# A minibinder against an Oceanobacillus phosphatase domain

The binder covered a surface of loops and helices on the tyrosine specific protein phosphatases domain-containing protein from Oceanobacillus, where nonpolar side chains lay alongside charged ones. All structures and binding outcomes here came from computation, and none was measured.

Target sequence: MNDALLLNPARHIDIDGAANIRDLGGYPTKEGNMTKWGKYFRSDSLHALPLESEKYLAREKGVQSIIDLRLSFEGKYKHIDQLSYDYINIPLLDPATFTTKIPKSLVDMYCMMLDSSQKQFKEVFQHFIHAGDNPVLFHCRVGKDRTGVLAAMLLDLAGVSHDLIIKDYALTSKYKPVTEEALRSTPPLMTKKQFRSMLLCEPEYMEQFLRYLYDNYGSTEGFLHKIGFSEKEREQLRTSFIEE

Starting binder, 75 residues: PSEKEKRYARQIVKMFLIKFDNGDPGIGTITIEELKELLMEMLNDFDATEEEKKEIVEIAVELLRELKKEAMEDD

Modelled complex:
């Protein structure tokens, strides 16, 4: 187990008003490099972040832009007019694009994102290119699913092993664990097994997603090529995330 | 039901399923009436009359029943 890489003291950021915040740096790549610390951060929702925590992320972690992957019904930022960051909302999972299908599992939902949210993925990665070397934080509501898929794609593009990508995905179980209250709950019109499986952050969910990505798109680079990024743009995305 | 109503019902079911990634204990304790109210609220910005919204919610409830039935058959 690569505990030293995953639990590096620089990775997890513990501040008031948000959880599941971590830096994607410090992972070895297949070409012998490392992902950059301070380049990409993932998080749960920041919409209710206190101003002091917002200032900490901007000043101490250098965060300059935030990509909010949530849908409009998931809440609005408390201090949107006073944000220190460049803020953009790009709803990664768009229910309108699934009008003929309903996902049967989290894995099915992840795979549908690749097939049906390509416009939104294009907007997200265009923003990453615009940011250049500037730090970017991206988040959804919990920082698990939409955020986890995007984080996995960034790490894959950088050449991080799938084993480490899967383990980074599963770190959400440590930093935003499912409560005992939620585990005992069952909403109407669902089984307890259905509900529990949708709350969890199992390694096999990400393993199956990565398999689907490779089987249908070749890789994250292949996906970016298919949705219209040039070889130069794809190389820029990779090199901006790698520490040489 | 119209194609619009079916399409919107699928959309709000997807919106409801997104809540599962949050570990929100409140969603696990709601009644069927509260679930219908939540689904109705999800339609606030949709281009539909109040009568259409009521039909859309009933279609969404039936879709959830079908998903539950399928899940029980896989056990």
């Amino acid at each position: 187990m690569n505990d030293a890489l995953l639990l590096n003291p620089a990775r997890h950021i513990d501040i008031d008003g948000a959880a599941n915040i971590r830096d994607l740096g410090g992972y070895p790549t297949k070409e012998g490099n490392m992902t950059k610390w301070g380049k990409y951060f993932r998080s749960d929702s920041l919409h209710a972040l206190p101003l002091e925590s917002e200032k900490y992320l901007a000043r101490e972690k250098g965060v300059q832009s935030i990509i909010d992957l949530r849908l409009s019904f998931e809440g609005k930022y408390k201090h949107i007019d006073q944000l220190s960051y460049d803020y953009i909302n790009i709803p990664l999972l768009d229910p309108a694009t699934f009008t003929t299908k309903i996902p049967k599992s989290l894995v099915d939902m992840y795979c549908m994102m690749l097939d049906s949210s390509q416009k939104q993925f294009k907007e997200v990665f265009q923003h990453f290119i615009h940011a250049g070397d500037n730090p970017v934080l991206f988040h959804c509501r919990v920082g698990k699913d939409r955020t986890g898929v995007l984080a996995a794609m960034l790490l894959d593009l950088a050449g991080v092993s799938h084993d480490l990508i899967i383990k980074d995905y599963a770190l959400t179980s440590k930093y935003k664990p499912v409560t005992e209250e939620a585990l005992r709950s069952t909403p109407p019109l669902m089984t307890k097994k259905q509900f529990r499986s949708m709350l969890l952050c199992e390694p096999e969910y990400m393993e199956q997603f990565l398999r689907y990505l490779y089987d249908n798109y070749g890789s994250t680079e292949g996906f970016l090529h298919k949705i219209g990024f040039s070889e130069k743009e794809r190389e820029q995305l990779r090199t901006s995330f790698i520490e040489e | 039901p119209s194609e619009k109503e079916k399409r919107y019902a699928r959309q709000i079911v997807k919106m409801f399923l997104i809540k599962f990634d949050n570990g929100d204990p409140g969603i696990g304790t709601i009644t069927i009436e509260e679930l219908k109210e939540l689904l109705m609220e999800m339609l606030n910005d949709f281009d539909a009359t109040e009568e259409e919204k009521k039909e859309i919610v009933e279609i969404a409830v039936e879709l959830l029943r079908e998903l539950k039935k399928e899940a029980m058959e896989d056990d």

Each variant was made from the working design, the best one up to that point, and compared with it.

## Helix 1 and the loop after it

Replacing binder asparagine 22 with histidine left computed binding about level, and the change was not kept. Asn22 had hydrogen-bonded to target Arg141 and rested against Val142. Histidine retained only the Val142 contact, while binder Phe20 picked up target Pro187, so the hydrogen bond appeared dispensable.

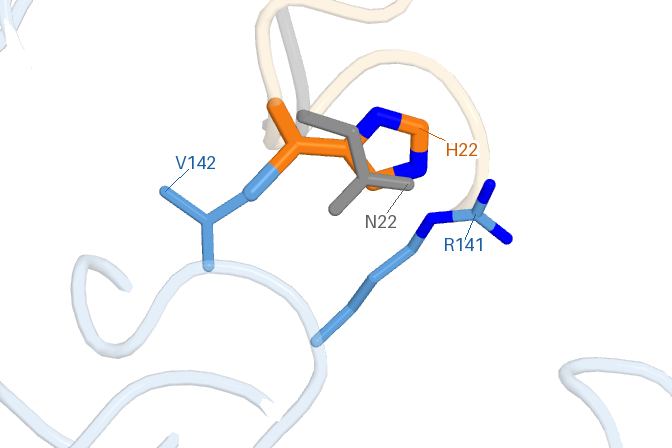
Asparagine 22 (gray) to histidine (orange), with target Arg141 and Val142 in blue. Throughout, dashed lines are the polar contacts of just the one model drawn; the text counts only contacts that most of the models share.

With glycine 28 changed to tryptophan, the variant scored far below the working design and was dropped. This loop glycine had made a backbone-to-backbone hydrogen bond with target Thr186. The variant could not be placed reliably, perhaps because a bulky ring was incompatible with that close approach.

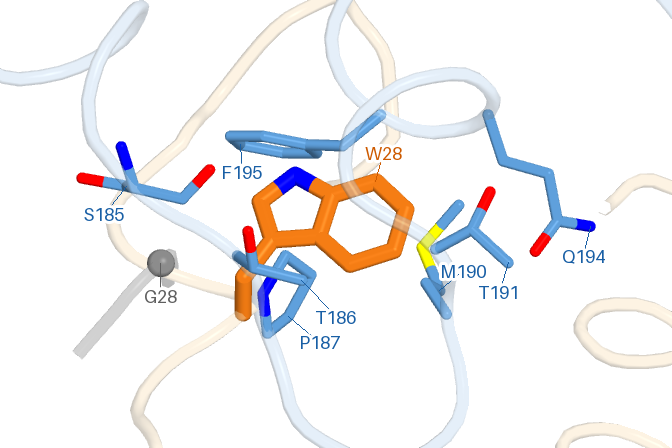
Glycine 28 to tryptophan, overlaid on the earlier pose, near target Thr186, Pro187 and Phe195.

## The faces of helices 1 and 3

Lysine 19 to tyrosine together with lysine 68 to leucine was strongly disfavored by the calculation and set aside. Binder Lys19, in helix 1, had sat near the like-charged target Arg141, and Lys68, in helix 3, had lain across target Leu189, Met190 and Thr191. No dependable complex emerged, and neither replacement could be blamed alone.

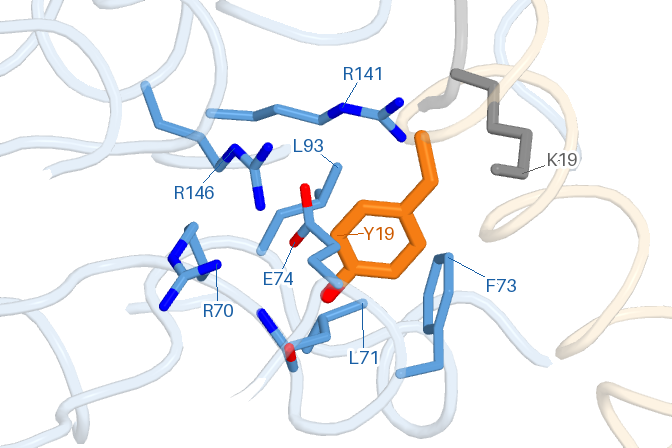
Lysine 19 to tyrosine, overlaid on the earlier pose, near target Phe73, Glu74 and Arg141.

When phenylalanine 16 went to leucine and phenylalanine 20 to glutamine, computed binding fell sharply, and the pair was discarded. Both helix 1 rings had touched target Met190, with Phe20 also reaching Phe195 and Met198. A polar amide may have suited this greasy patch poorly, but the variant's placement was uncertain and the two effects were not separated.

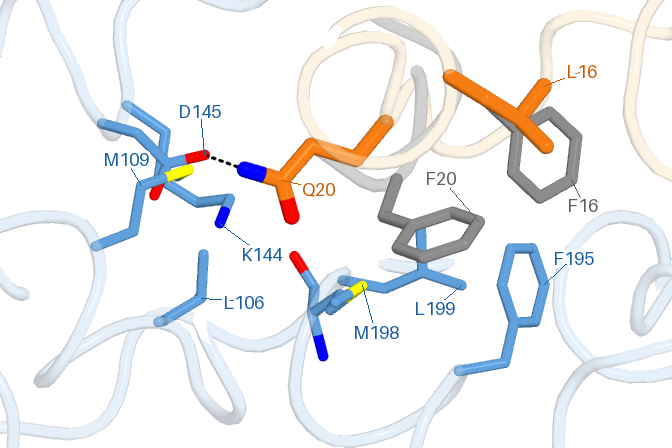
Phenylalanine 20 to glutamine and phenylalanine 16 to leucine, with target Phe195, Met198 and Leu199.

Arginine 7 to histidine made no appreciable difference to predicted binding and was not adopted. Neither side chain, early in helix 1, held a consistent contact, although binder Leu67 now met target Ile102.

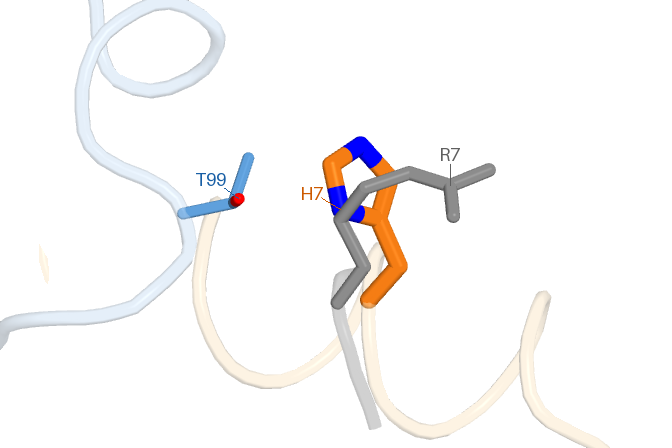
Arginine 7 to histidine, with target Thr99.

Methionine 15 to arginine was computed to be highly unfavorable, so methionine stayed. From helix 1 it had nestled against target Phe73 and Pro95. The arginine variant had no trustworthy placement, possibly because its longer, positively charged side chain was hard to accommodate there.

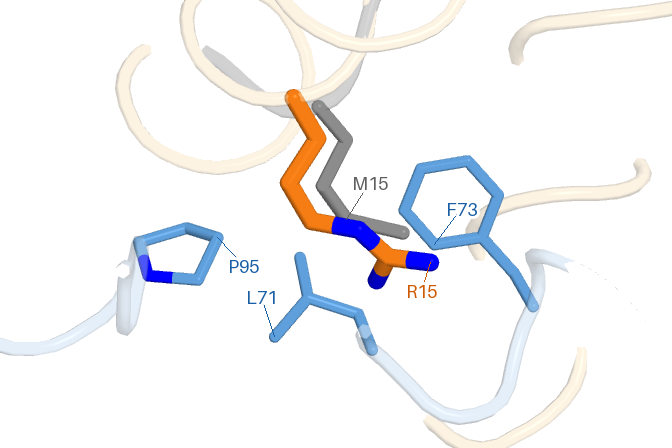
Methionine 15 to arginine, overlaid on the earlier pose, near target Leu71, Phe73 and Pro95.

Alanine 71 to serine, in helix 3, scored about even with the working design and was not retained. Both small side chains fitted against target Gln194. Elsewhere, binder Leu67 gained target Ile102, while binder Arg10 left target Thr100 and binder Asp24 lost its salt bridge to target Arg141.

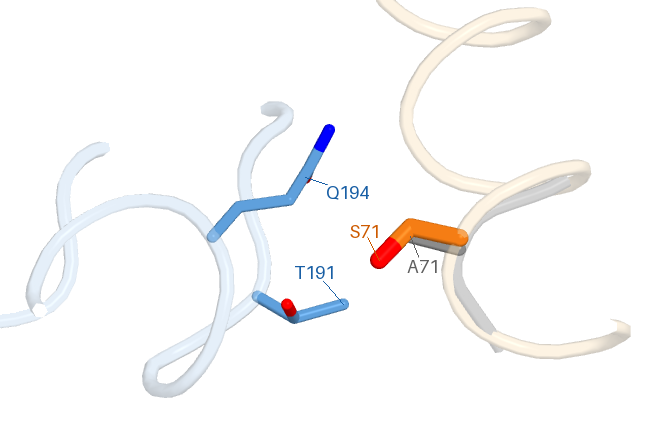
Alanine 71 to serine, with target Thr191 and Gln194.

A variant combining methionine 15 to arginine with alanine 71 to arginine was predicted to bind far worse and was rejected. Its contacts could not be assigned with confidence. Arg15 alone had already produced a large drop, so the result said little about arginine at position 71, beside target Gln194.

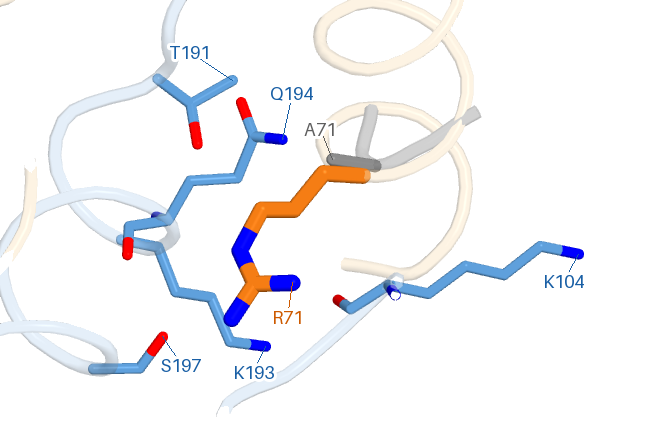
Alanine 71 to arginine, overlaid on the earlier pose, near target Lys104, Lys193 and Gln194.

## Helix 1 beside target Pro95 to Pro103

Changing arginine 10 to lysine left computed binding essentially unchanged, and arginine remained. It had leaned on target Thr100, whereas lysine only grazed Thr100 and Ile102. Binder Leu67 again reached target Ile102.

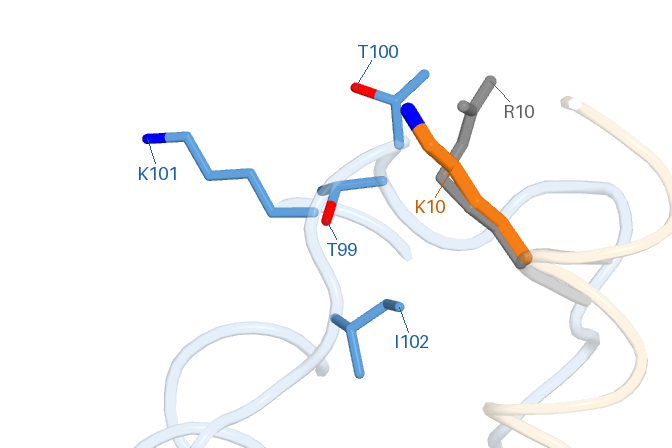
Arginine 10 to lysine, with target Thr99, Thr100, Lys101 and Ile102.

With lysine 14 changed to leucine, computed binding went up, and this became the working design. Lysine had contacted target Pro95, Phe98 and Ile102 and hydrogen-bonded to the Lys101 backbone. Leucine gave up that bond and sat among Pro95, Phe98 and Pro103, a nonpolar setting that probably preferred an uncharged side chain. Binder Leu17 also took over target Met198 from Phe20, which gained target Pro187. Binder Gln11 and Asp24 lost their contacts with target Ala96 and Arg141, respectively.

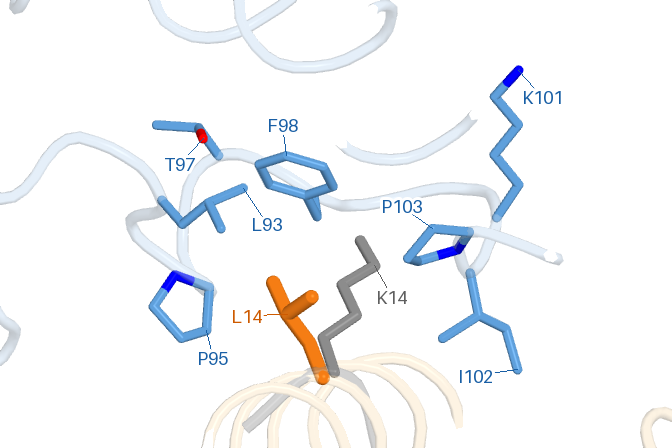
Lysine 14 to leucine, with target Pro95, Phe98, Ile102 and Pro103.

## Around target Met198 and Asp145

Phenylalanine 20 to valine scored above the working design and was carried forward. Valine kept target Met190 and Phe195 and exchanged Pro187 for Met198, suggesting that a compact hydrophobic group fitted this patch more easily. Nearby, binder Lys19 met target Phe73, Asn22 hydrogen-bonded to target Glu74, and Asp21 moved its salt bridge from target Arg146 to Lys144. Binder Pro25 parted from target Glu181.

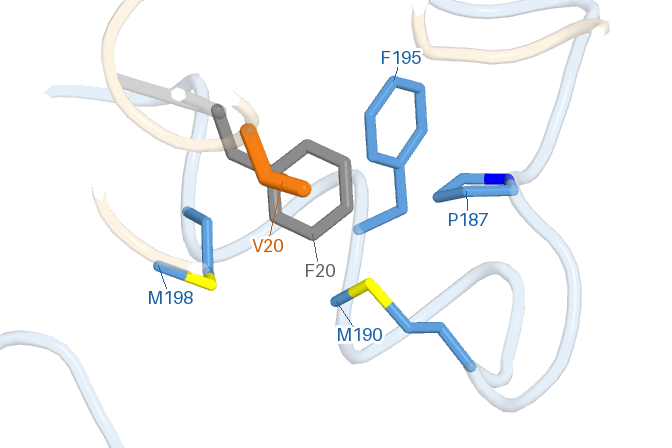
Phenylalanine 20 to valine, with target Pro187, Met190, Phe195 and Met198.

Aspartate 21 to alanine plus arginine 65 to serine was favored by the calculation, and both entered the working design. Asp21 had paired with target Lys144 but also lay near the negative Asp145. Ala21 instead hydrogen-bonded to Lys144 through its backbone. Position 65, in helix 3, only brushed target Leu189 before and after. Relief of charge repulsion was a plausible cause, although neither replacement was tested alone.

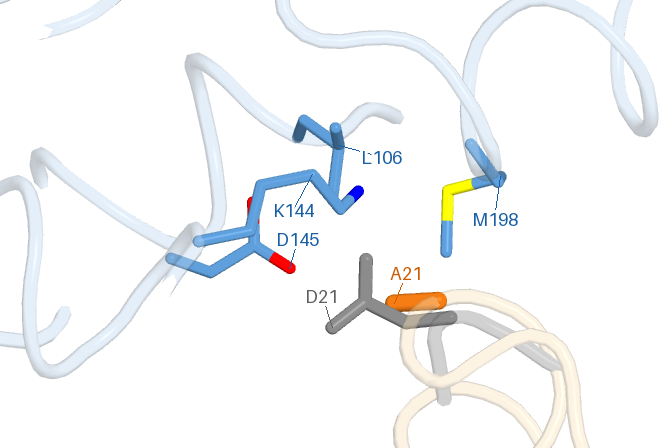
Aspartate 21 to alanine, with target Lys144 and Asp145.

## The Phe73 and Leu189 sides of the target

Methionine 15 to glutamate was predicted to bind about equally well and was not taken up. Glutamate stayed against target Phe73 but lost Pro95. Charge as such therefore seemed tolerable here. Arginine's sign or length may have been the earlier problem, though it was tested in a different working design.

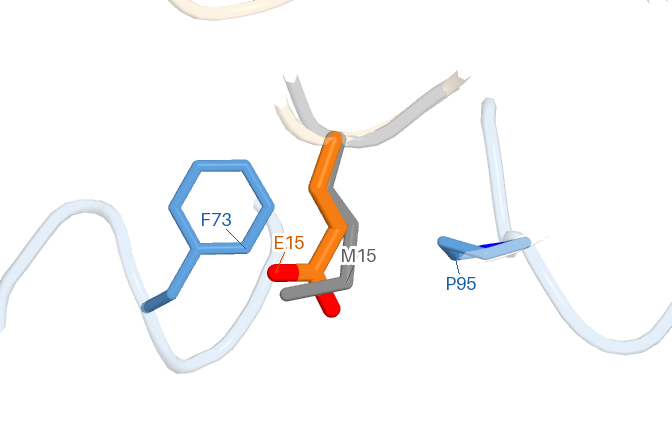
Methionine 15 to glutamate, with target Phe73 and Pro95.

In helix 3, valine 61 to alanine with lysine 68 to arginine hardly moved computed binding, and neither was kept. Alanine only skimmed target Leu189, which valine had touched more firmly. Arginine preserved lysine's contacts with target Leu189 and Met190, probably through its similar aliphatic stem, but lost Thr191.

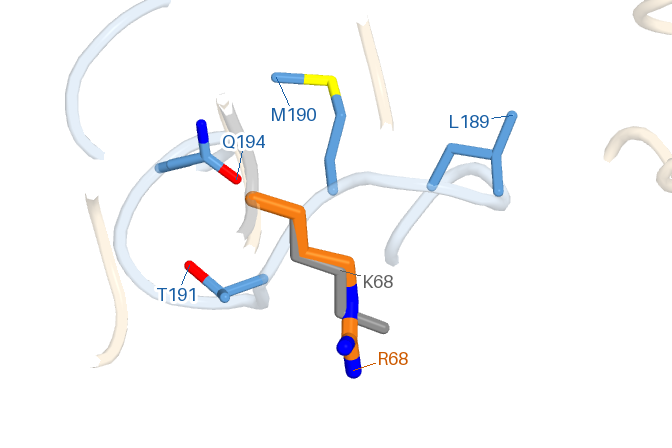
Lysine 68 to arginine, with target Leu189, Met190 and Thr191.

Asparagine 22 to aspartate with aspartate 75 to glutamate scored on a par with the working design, which stood. Asp22 traded the hydrogen bond to target Glu74 for a salt bridge with Arg146, a gain perhaps offset by the nearby negative Glu74 and Asp145. At the binder's C terminus, Glu75 hydrogen-bonded to target Thr191 and touched Lys193 without the former salt bridge. Binder Ile18 and Lys19 both left target Phe73.

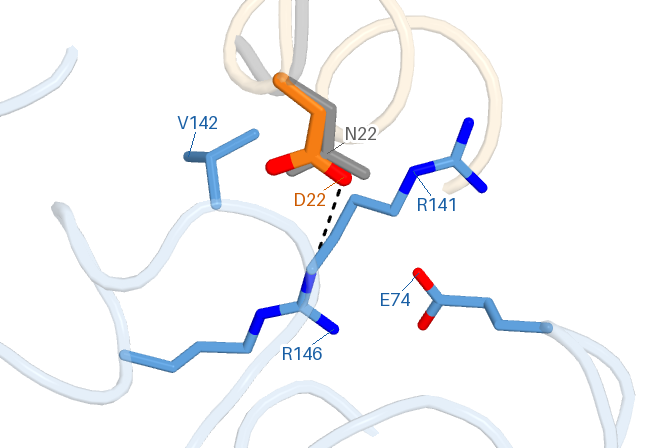
Asparagine 22 to aspartate, with target Glu74, Arg141, Val142 and Arg146.

Leucine 14 to phenylalanine with isoleucine 18 to glutamate was computed to be roughly neutral and was not carried forward. The ring kept leucine's partners and added target Leu93, while Glu18 held Leu93 and exchanged Phe73 for Pro95. Binder Gln11 and Phe16 gained target Ala96 and Pro187, respectively, but other helix 1 contacts with target Phe73 and Glu74 disappeared. Gains and losses may have cancelled.

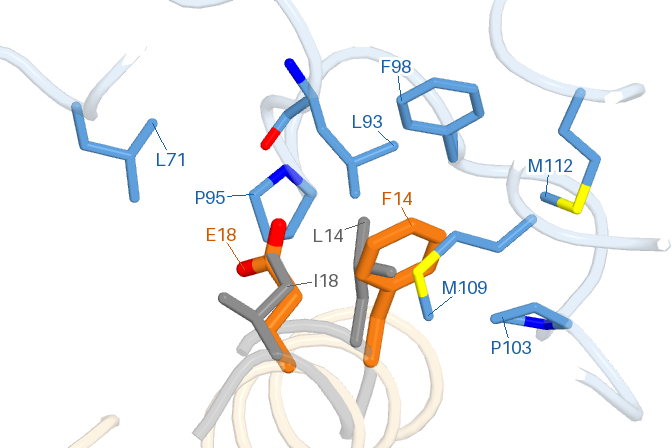
Leucine 14 to phenylalanine and isoleucine 18 to glutamate, with target Leu93, Pro95, Phe98 and Pro103.

## The whole interface

The best design carried lysine 14 to leucine, phenylalanine 20 to valine, aspartate 21 to alanine and arginine 65 to serine. It was predicted to bind far better than the start, with a confidently modelled interface.

Final sequence: PSEKEKRYARQIVLMFLIKVANGDPGIGTITIEELKELLMEMLNDFDATEEEKKEIVEIAVELLSELKKEAMEDD

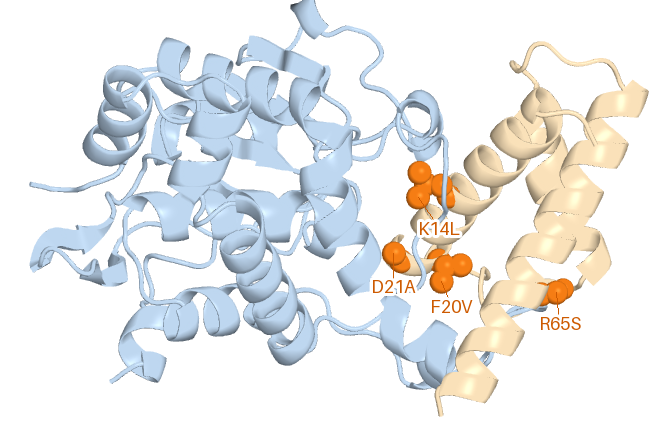
The final complex, with the target pale blue, the binder pale orange and side chains differing from the start as orange spheres.

The predictions favored a largely nonpolar face on binder helix 1: a hydrophobic residue at 14 against target Pro95, Phe98 and Pro103, and a compact one at 20 against Met190, Phe195 and Met198. A small neutral residue at 21, near target Asp145, was probably preferred too. The best model also kept binder Gly28 against target Thr186, and binder Ile32, Leu35, Val61, Leu64 and Lys68 around target Leu189. Binder positions 7, 10 and 22 tolerated the replacements tried, without a predicted gain.

The calculations argued against tryptophan at 28 and arginine at 15. They also disfavored Leu16 with Gln20 and Tyr19 with Leu68, each judged only as a pair.